# Shaping a nanobody against a Hymenobacter beta-barrel protein

The surface this nanobody covers is a patchwork of strands and loops, with acidic side chains lying among aromatic and aliphatic ones. It belongs to an outer membrane protein from Hymenobacter that contains a beta-barrel domain.

Target sequence: MARFYLLLLAASLGLAGTARAQTSNFSMYLGAGTVPVRASYAELLEQPTATQARGEYALTTVRSRAVLTTLGLAYDAPLWKISADQAVGLSLNVAGGLLGAPQEIYGFNGSAVLDFPEYVTWRYGCKATRESDRAWGVGVGAGYRYALYSLPFRSPSVLLEGARTFGRSNLYLRLTADLLPSRLYADYSSEGPVEAVSIRQQLTAVMGLSF

Starting nanobody: QVQLQESGGGLVQAGGSLRLSCAASGSTYSISAMGWYRQAPGKEREFVAGISRNGSTKYADSVKGRFTISRDNAKNTVYLQMNSLKPEDTAVYYCAVRRRYFNLGDPYTSTVENYWGQGTQVTVSS

The predicted pose of the binder on its target:
Amino acid sequence: MARFYLLLLAASLGLAGTARAQTSNFSMYLGAGTVPVRASYAELLEQPTATQARGEYALTTVRSRAVLTTLGLAYDAPLWKISADQAVGLSLNVAGGLLGAPQEIYGFNGSAVLDFPEYVTWRYGCKATRESDRAWGVGVGAGYRYALYSLPFRSPSVLLEGARTFGRSNLYLRLTADLLPSRLYADYSSEGPVEAVSIRQQLTAVMGLSF
Amino acid sequence: QVQLQESGGGLVQAGGSLRLSCAASGSTYSISAMGWYRQAPGKEREFVAGISRNGSTKYADSVKGRFTISRDNAKNTVYLQMNSLKPEDTAVYYCAVRRRYFNLGDPYTSTVENYWGQGTQVTVSS
Repeated sequence: MARFYLLLLAASLGLAGTARAQTSNFSMYLGAGTVPVRASYAELLEQPTATQARGEYALTTVRSRAVLTTLGLAYDAPLWKISADQAVGLSLNVAGGLLGAPQEIYGFNGSAVLDFPEYVTWRYGCKATRESDRAWGVGVGAGYRYALYSLPFRSPSVLLEGARTFGRSNLYLRLTADLLPSRLYADYSSEGPVEAVSIRQQLTAVMGLSF
Repeated sequence: QVQLQESGGGLVQAGGSLRLSCAASGSTYSISAMGWYRQAPGKEREFVAGISRNGSTKYADSVKGRFTISRDNAKNTVYLQMNSLKPEDTAVYYCAVRRRYFNLGDPYTSTVENYWGQGTQVTVSS
């Protein structure tokens, strides 16, 4: 655990150092997304008595929605330049975020997360290569997103991105969708079995600025 | 902490009706089961009715068909409609509210907290 974390940190610092030498591949972003959460559990409606050894339970499902806000760093690099205006590339991202946890399920209303959205991308236009003279760009991508801390989740993910030149930078808007739910755990309590908690498919929006 | 406000008790003639209400306020997140218990003088507190978050209900045999429990989750309020009241129904009625939530980082536990109202007197005259 600690060795993996240190290696991940070292890789991130190495990418940051490389990005400083090639500032056009580096961006900062703000993000917000919805995190649908579902919990299913048994509720005890009457306390057991000496004449009734087991209480009767009712299965309850609660659906709620949390909001994740993020501040992130992205490294976007072409891997295969098809032309000045078109490339297949890689988007490596790391973000810190605050999750407004749904109190209907959890006993708190905020938590920290560390988010790692990673994509293979196809881009056309201003963000595809540094040589592009287009004012606008679009992109699509597919990859994998995972998060650590309070509500760990992981999913294949897709993105859609629009970009526009802004001075010497690219301003971009990115929409992402996680394709699969992430199941967290089943829990047990003294009041009867706790069945499951899952994170459903997330939708996020990201706004960023690159050079 | 959850604060409970009960209302609707009083004196009624046999065969009459009363509607009890209990509103939960304060830190009302993760309220799960809600219910009613009663305690007659010289007797132990007994279950009357319970209702889950999703609306599933359970009643004591002595009140089935006469009492109806319901809840309004937006107001965190539980109701007990008591019809065809008998002198045997005379008791202090207590609201009971349960809060249940999961502990992040500890997938094998949840926290359960039980809250009780101060009670409201129901007296059924013959």

Each chain is numbered sequentially, without an antibody numbering scheme. Substitutions are always in the binder, whose variable loops are CDR1, CDR2 and CDR3, and each variant is compared with the best design so far. Every structure, gain, loss and tie described here is computed rather than measured.

## Phe for Tyr29, Asp for Arg53, Glu for Pro107

Problem: What happens with phenylalanine in place of Tyr29, aspartate in place of Arg53 and glutamate in place of Pro107?

Solution: Predicted binding is sharply reduced, and the variant has no reliable pose. In the starting design, Tyr29 in CDR1 rests against the target's Gln103 and Gly107, while Arg53 in CDR2 hydrogen-bonds to the target's Glu43 and Glu104. Added negative charge may suit this acidic area poorly, though no substitution is isolated.

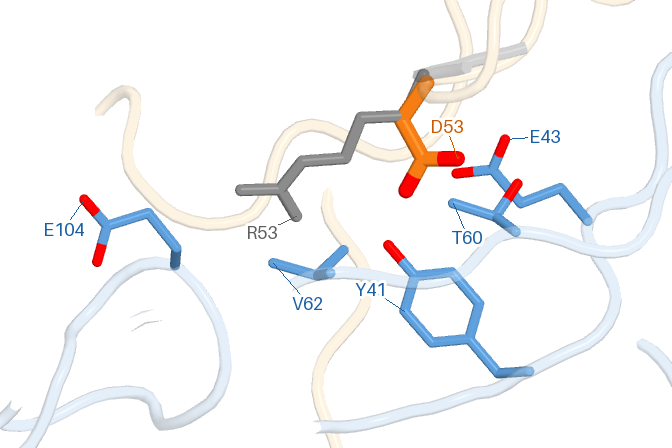
Aspartate in place of Arg53, laid onto the earlier pose near target Glu43 and Glu104, with the old side chain gray, the new one orange and target residues blue. Each close-up shows one of several predicted models, with close polar atoms joined by dashes; the text counts only contacts that most of the models share.

## Glu for Lys58, Tyr for Pro107

Problem: How does the binder fare with glutamate in place of Lys58 and tyrosine in place of Pro107?

Solution: Predicted affinity decreases steeply, leaving no trustworthy pose. Lys58 in CDR2 forms salt bridges with the target's Glu46 and Glu56, so reversing its charge plausibly turns attraction into repulsion. Pro107 in CDR3 only grazes the target, but losing its rigidity could also matter.

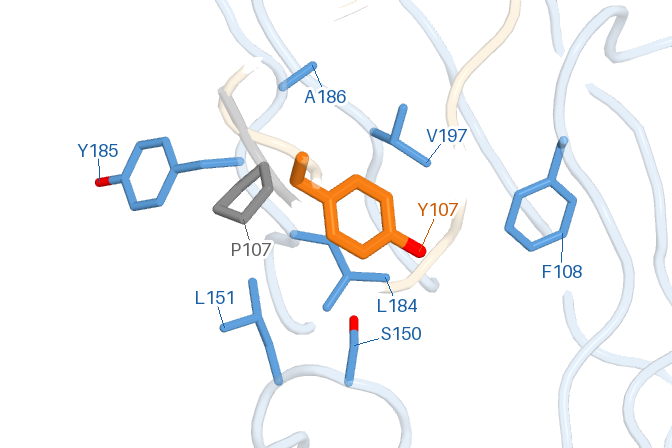
Tyrosine in place of Pro107, with target Ser150, Tyr185 and Ala186.

## Tyr for Lys58

Problem: What does tyrosine in place of Lys58 do alone?

Solution: The modelled interface deteriorates, and the binder's placement becomes uncertain. Tyrosine could in principle cover the target's Leu45 as lysine does, but it cannot form salt bridges. The neighboring glutamates appear to favor a positive charge.

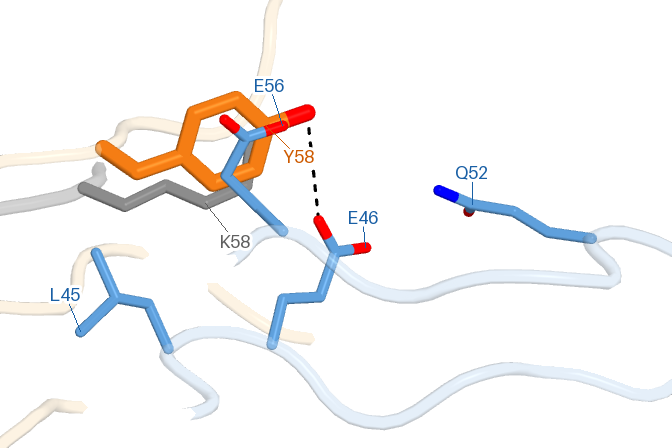
Tyrosine in place of Lys58, with target Leu45, Glu46 and Glu56.

## Lys for Ser32, Leu for Asn54, Phe for Arg100

Problem: What follows from lysine in place of Ser32, leucine in place of Asn54 and phenylalanine in place of Arg100?

Solution: Predicted binding is reduced, with no dependable pose. Before substitution, Ser32 sits against the target's Glu43, Asn54 brushes its Thr60, and Arg100 contacts its Tyr41 and the backbone of Ala42. A long lysine or a rigid ring may fit badly, but the cause is unresolved.

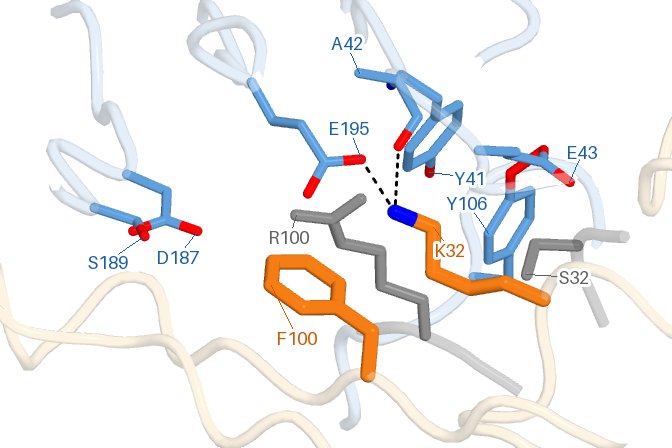
Phenylalanine in place of Arg100 and lysine in place of Ser32, with target Tyr41, Ala42 and Glu43.

## Val for Ile51, Tyr for Lys58

Problem: How does valine in place of Ile51 combine with tyrosine in place of Lys58?

Solution: Predicted affinity decreases, and the pose is again unreliable. Ile51 in CDR2 has only glancing contact with the target's Leu45, and shortening it does not make up for losing the lysine. The starting design remains the best so far.

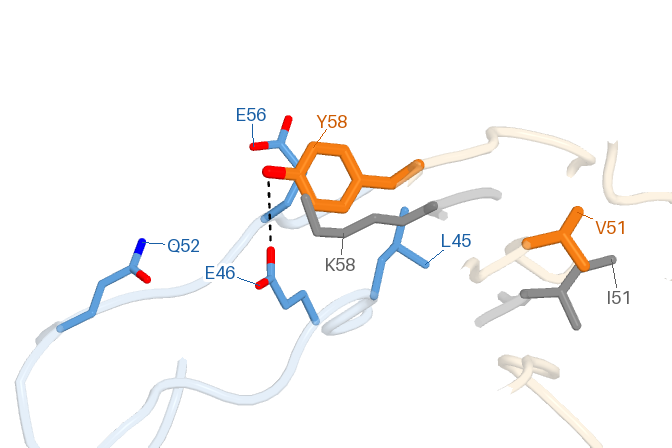
Tyrosine in place of Lys58 and valine in place of Ile51, with target Leu45, Glu46 and Glu56.

## Ser for Ala33, Phe for Asp106

Problem: What comes of serine in place of Ala33 and phenylalanine in place of Asp106?

Solution: The modelled interface improves, and both substitutions are carried forward. Ala33 in CDR1 bonded to the target's Glu43 through its backbone, whereas serine's hydroxyl reaches the backbone of target Leu44. In CDR3, an aspartate with no steady partner becomes a ring lightly touching the target's Ala112 and Tyr149. Elsewhere, target Tyr106 trades contact with binder Tyr101 and Phe102 for Arg53. Either substitution could account for the gain.

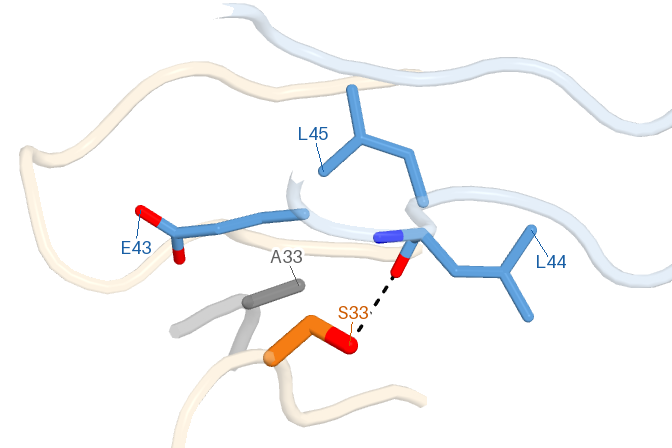
Serine in place of Ala33, with target Glu43, Leu44 and Leu45.

## Ala for Tyr108

Problem: What is the effect of alanine in place of Tyr108?

Solution: Predicted binding is essentially unchanged. This CDR3 tyrosine lies against the target's Ser150 and Tyr185, hydrogen-bonding to the latter, while alanine keeps only the Ser150 contact. The ring seems dispensable at this stage, but removing it gains nothing, so it stays.

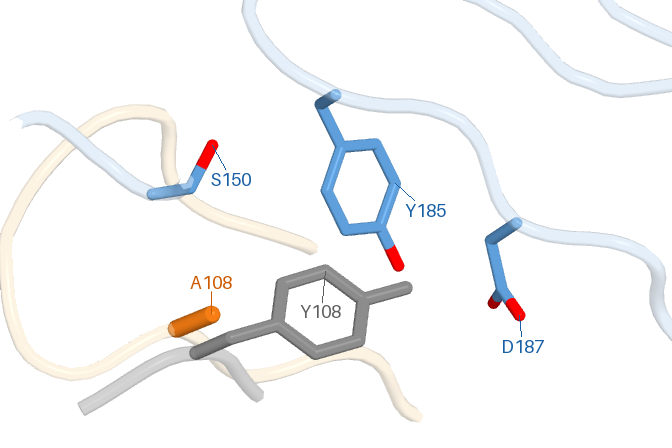
Alanine in place of Tyr108, with target Ser150 and Tyr185.

## Val for Ser32, Asn for Ser52, Met for Arg53

Problem: What happens with valine in place of Ser32, asparagine in place of Ser52 and methionine in place of Arg53?

Solution: Predicted affinity decreases greatly, and no credible pose emerges. All three original residues meet the target's Glu43, and Ser32 and Arg53 also touch its Tyr106. Enlarging the serines while removing a positive charge may leave that glutamate crowded and poorly complemented.

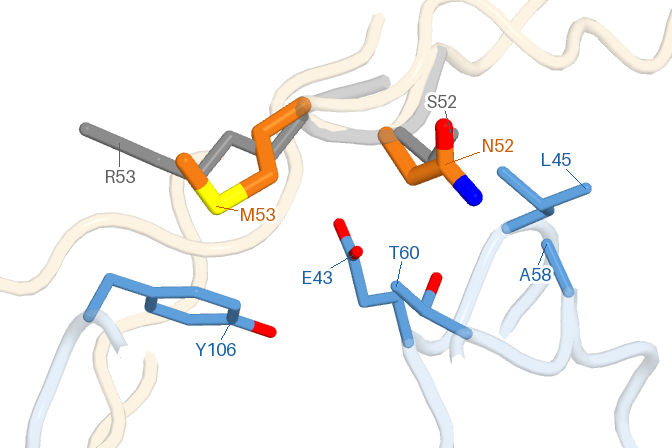
Methionine in place of Arg53 and asparagine in place of Ser52, laid onto the earlier pose near target Glu43 and Tyr106.

## Leu for Ser52, Asn for Tyr101, Asn for Phe102

Problem: How does the design respond to leucine in place of Ser52 and asparagine in place of both Tyr101 and Phe102?

Solution: Predicted binding is reduced, and the pose is uncertain. Tyr101 leans on the target's Gly107, while Phe102 covers its Phe108 and Val197 and pairs backbones with Gly107 and Asn109. Small polar asparagine probably replaces that hydrophobic cover poorly, though leucine beside target Glu43 may also contribute.

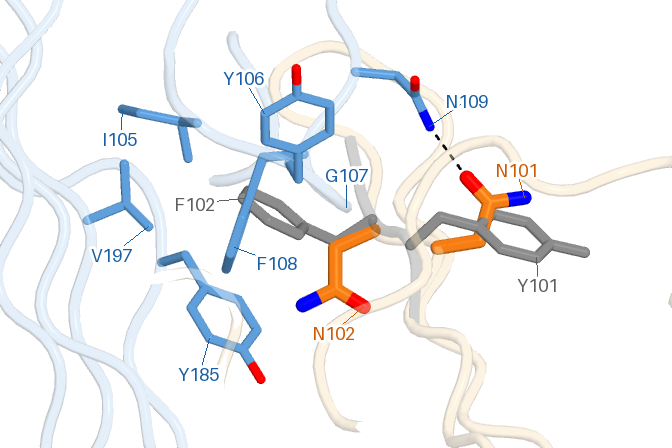
Asparagine in place of Phe102 and Tyr101, with target Gly107, Phe108, Asn109 and Val197.

## Val for Arg100

Problem: What does valine in place of Arg100 do?

Solution: Predicted affinity increases, and valine is kept. By now the CDR3 arginine forms a salt bridge with the target's Glu195, whereas valine nestles against its Tyr106 and Pro193. Binder Phe106 also settles onto target Tyr149 and Ser150, while binder Arg98 loses its salt bridge to target Glu191. Compact nonpolar contact seems worth more here than the charge pairs.

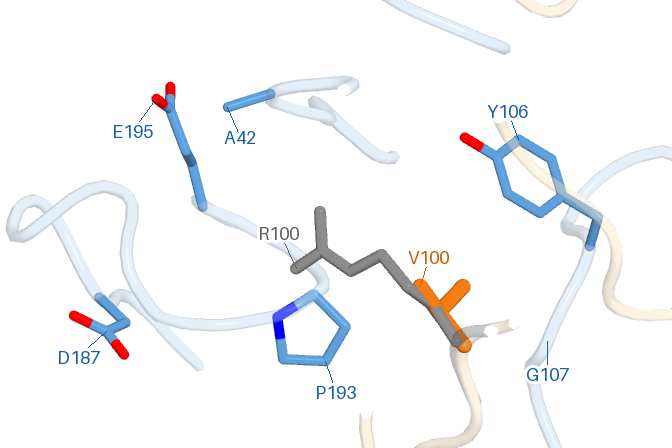
Valine in place of Arg100, with target Tyr106, Pro193 and Glu195.

## Arg for Tyr101, Asn for Gly105

Problem: What results from arginine in place of Tyr101 and asparagine in place of Gly105?

Solution: The modelled interface deteriorates markedly. Arg101, like the tyrosine before it, only skims the target's loop around Gly107. Asn105 replaces glycine's backbone bond to target Ser111 with hydrogen bonds to Ser111 and Ser150. However, the pose shifts, pulling binder Ser32 and Arg53 off target Tyr106 and binder Ser52 off target Glu43. Those losses may outweigh the new bonds.

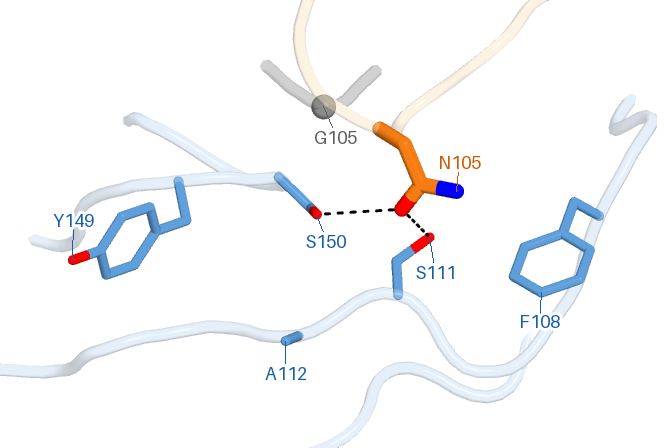
Asparagine in place of Gly105, with target Ser111, Ala112 and Ser150.

## Gly for Ser30, Leu for Asn54, Asn for Ala96, Gln for Ser110

Problem: What happens with glycine in place of Ser30, leucine in place of Asn54, asparagine in place of Ala96 and glutamine in place of Ser110?

Solution: Predicted binding is improved, and all four are retained. Ser110 in CDR3 hardly reached the target's Pro193, but the longer glutamine lies along its Gly192 and Val194 and hydrogen-bonds to the Val194 backbone. Asn96 gains slight contact with target Gln47, which binder Trp116 leaves. Gly30 and Leu54 keep their predecessors' contacts. Glutamine shows the clearest structural change, but its contribution is not isolated.

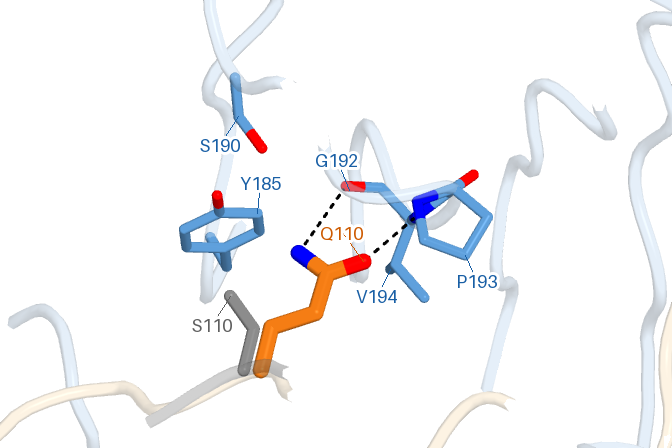
Glutamine in place of Ser110, with target Gly192, Pro193 and Val194.

## Arg for Tyr101, Asn for Gly105, Asp for Val112

Problem: How do arginine in place of Tyr101 and asparagine in place of Gly105 fare now, alongside aspartate in place of Val112?

Solution: The modelled interface improves, making this the best design so far. Arg101 hydrogen-bonds to the target's Asn109, which tyrosine merely rested against. Asn105 turns glycine's faint contacts into hydrogen bonds with target Ser111 and the Ala112 backbone. Asp112 touches target Pro193 just as valine did, so its contacts do not explain the reversal. The earlier pair's changed fortunes could reflect the aspartate, the four substitutions just adopted, or both.

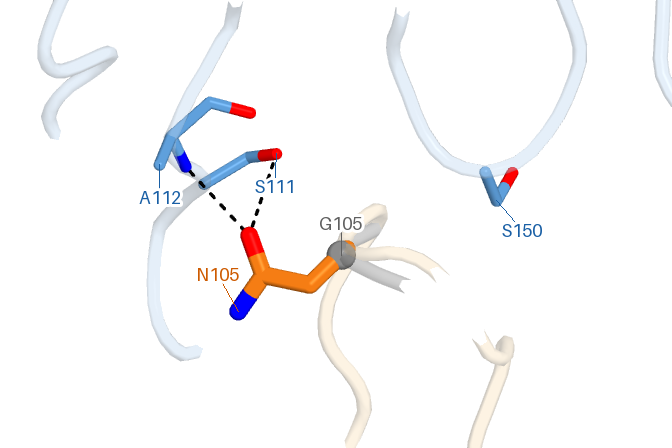
Asparagine in place of Gly105, with target Ser111, Ala112 and Ser150.

## Tyr for Val100

Problem: What is the effect of tyrosine in place of Val100?

Solution: Predicted affinity decreases substantially. Tyrosine keeps valine's contact with the target's Pro193 but loses its Tyr106. Further along CDR3, Leu104 loses its backbone bond to target Ser150, and Asn105 its bond to target Ser111. A bulky ring probably unsettles the loop, consistent with valine outperforming arginine and with the earlier loss involving phenylalanine.

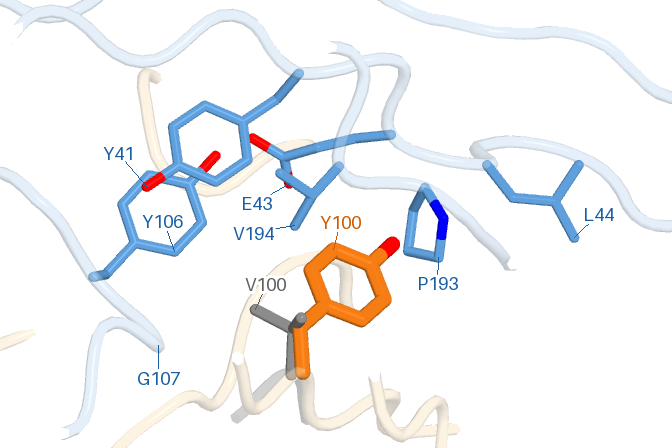
Tyrosine in place of Val100, with target Tyr106 and Pro193.

## Gln for Phe102, Met for Leu104

Problem: What follows from glutamine in place of Phe102 and methionine in place of Leu104?

Solution: Predicted binding is heavily reduced. Together, Phe102 and Leu104 cover the target's Tyr41, Phe108, Tyr188, Val194, Val197 and Ile199 while their backbones hydrogen-bond to it. In the shifted pose, glutamine manages only a bond to the target's Val194 backbone, and methionine grazes its Ser150, Leu184 and Tyr185. The pair appears to form a hydrophobic anchor, though their separate roles are untested.

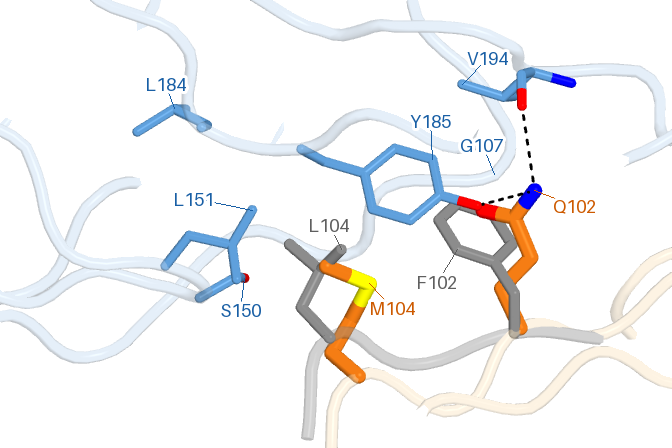
Glutamine in place of Phe102 and methionine in place of Leu104, with the old binder laid onto the new pose near target Ser150, Tyr185 and Val194.

## What this target wants

The best design overall is the variant that brought in Arg101, Asn105 and Asp112. It also carries Gly30, Ser33, Leu54, Asn96, Val100, Phe106 and Gln110. Its interface is modelled with confidence, and its predicted binding is far better than the starting design's.

Final nanobody: QVQLQESGGGLVQAGGSLRLSCAASGSTYGISSMGWYRQAPGKEREFVAGISRLGSTKYADSVKGRFTISRDNAKNTVYLQMNSLKPEDTAVYYCNVRRVRFNLNFPYTQTDENYWGQGTQVTVSS

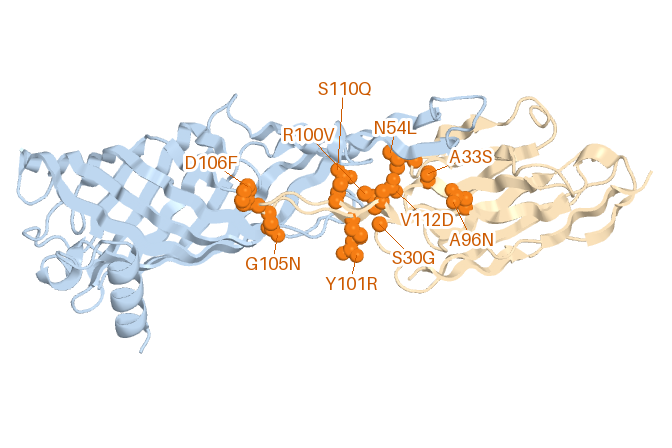
The final complex, with the target pale blue, the binder pale orange and side chains that differ from the start as orange spheres.

The predictions favor a hydrophobic center in CDR3: Phe102 and Leu104 over the target's Phe108 and Val197 patch, and a compact valine at 100 between its Tyr106 and Pro193. Around that center they favor hydrogen-bonding side chains, namely Ser33, Arg101, Asn105 and Gln110, although each arrived in company. Beside the target's acidic strands, they favor lysine at 58, even though its salt bridges are absent from the final model, and keeping small serines at 32 and 52 with arginine at 53.

The predictions argue against an aromatic ring at binder position 100, a polar residue at 102, and glutamate or tyrosine at 58. They also caution against judging by new hydrogen bonds alone, since these can accompany a poorer interface when the pose shifts.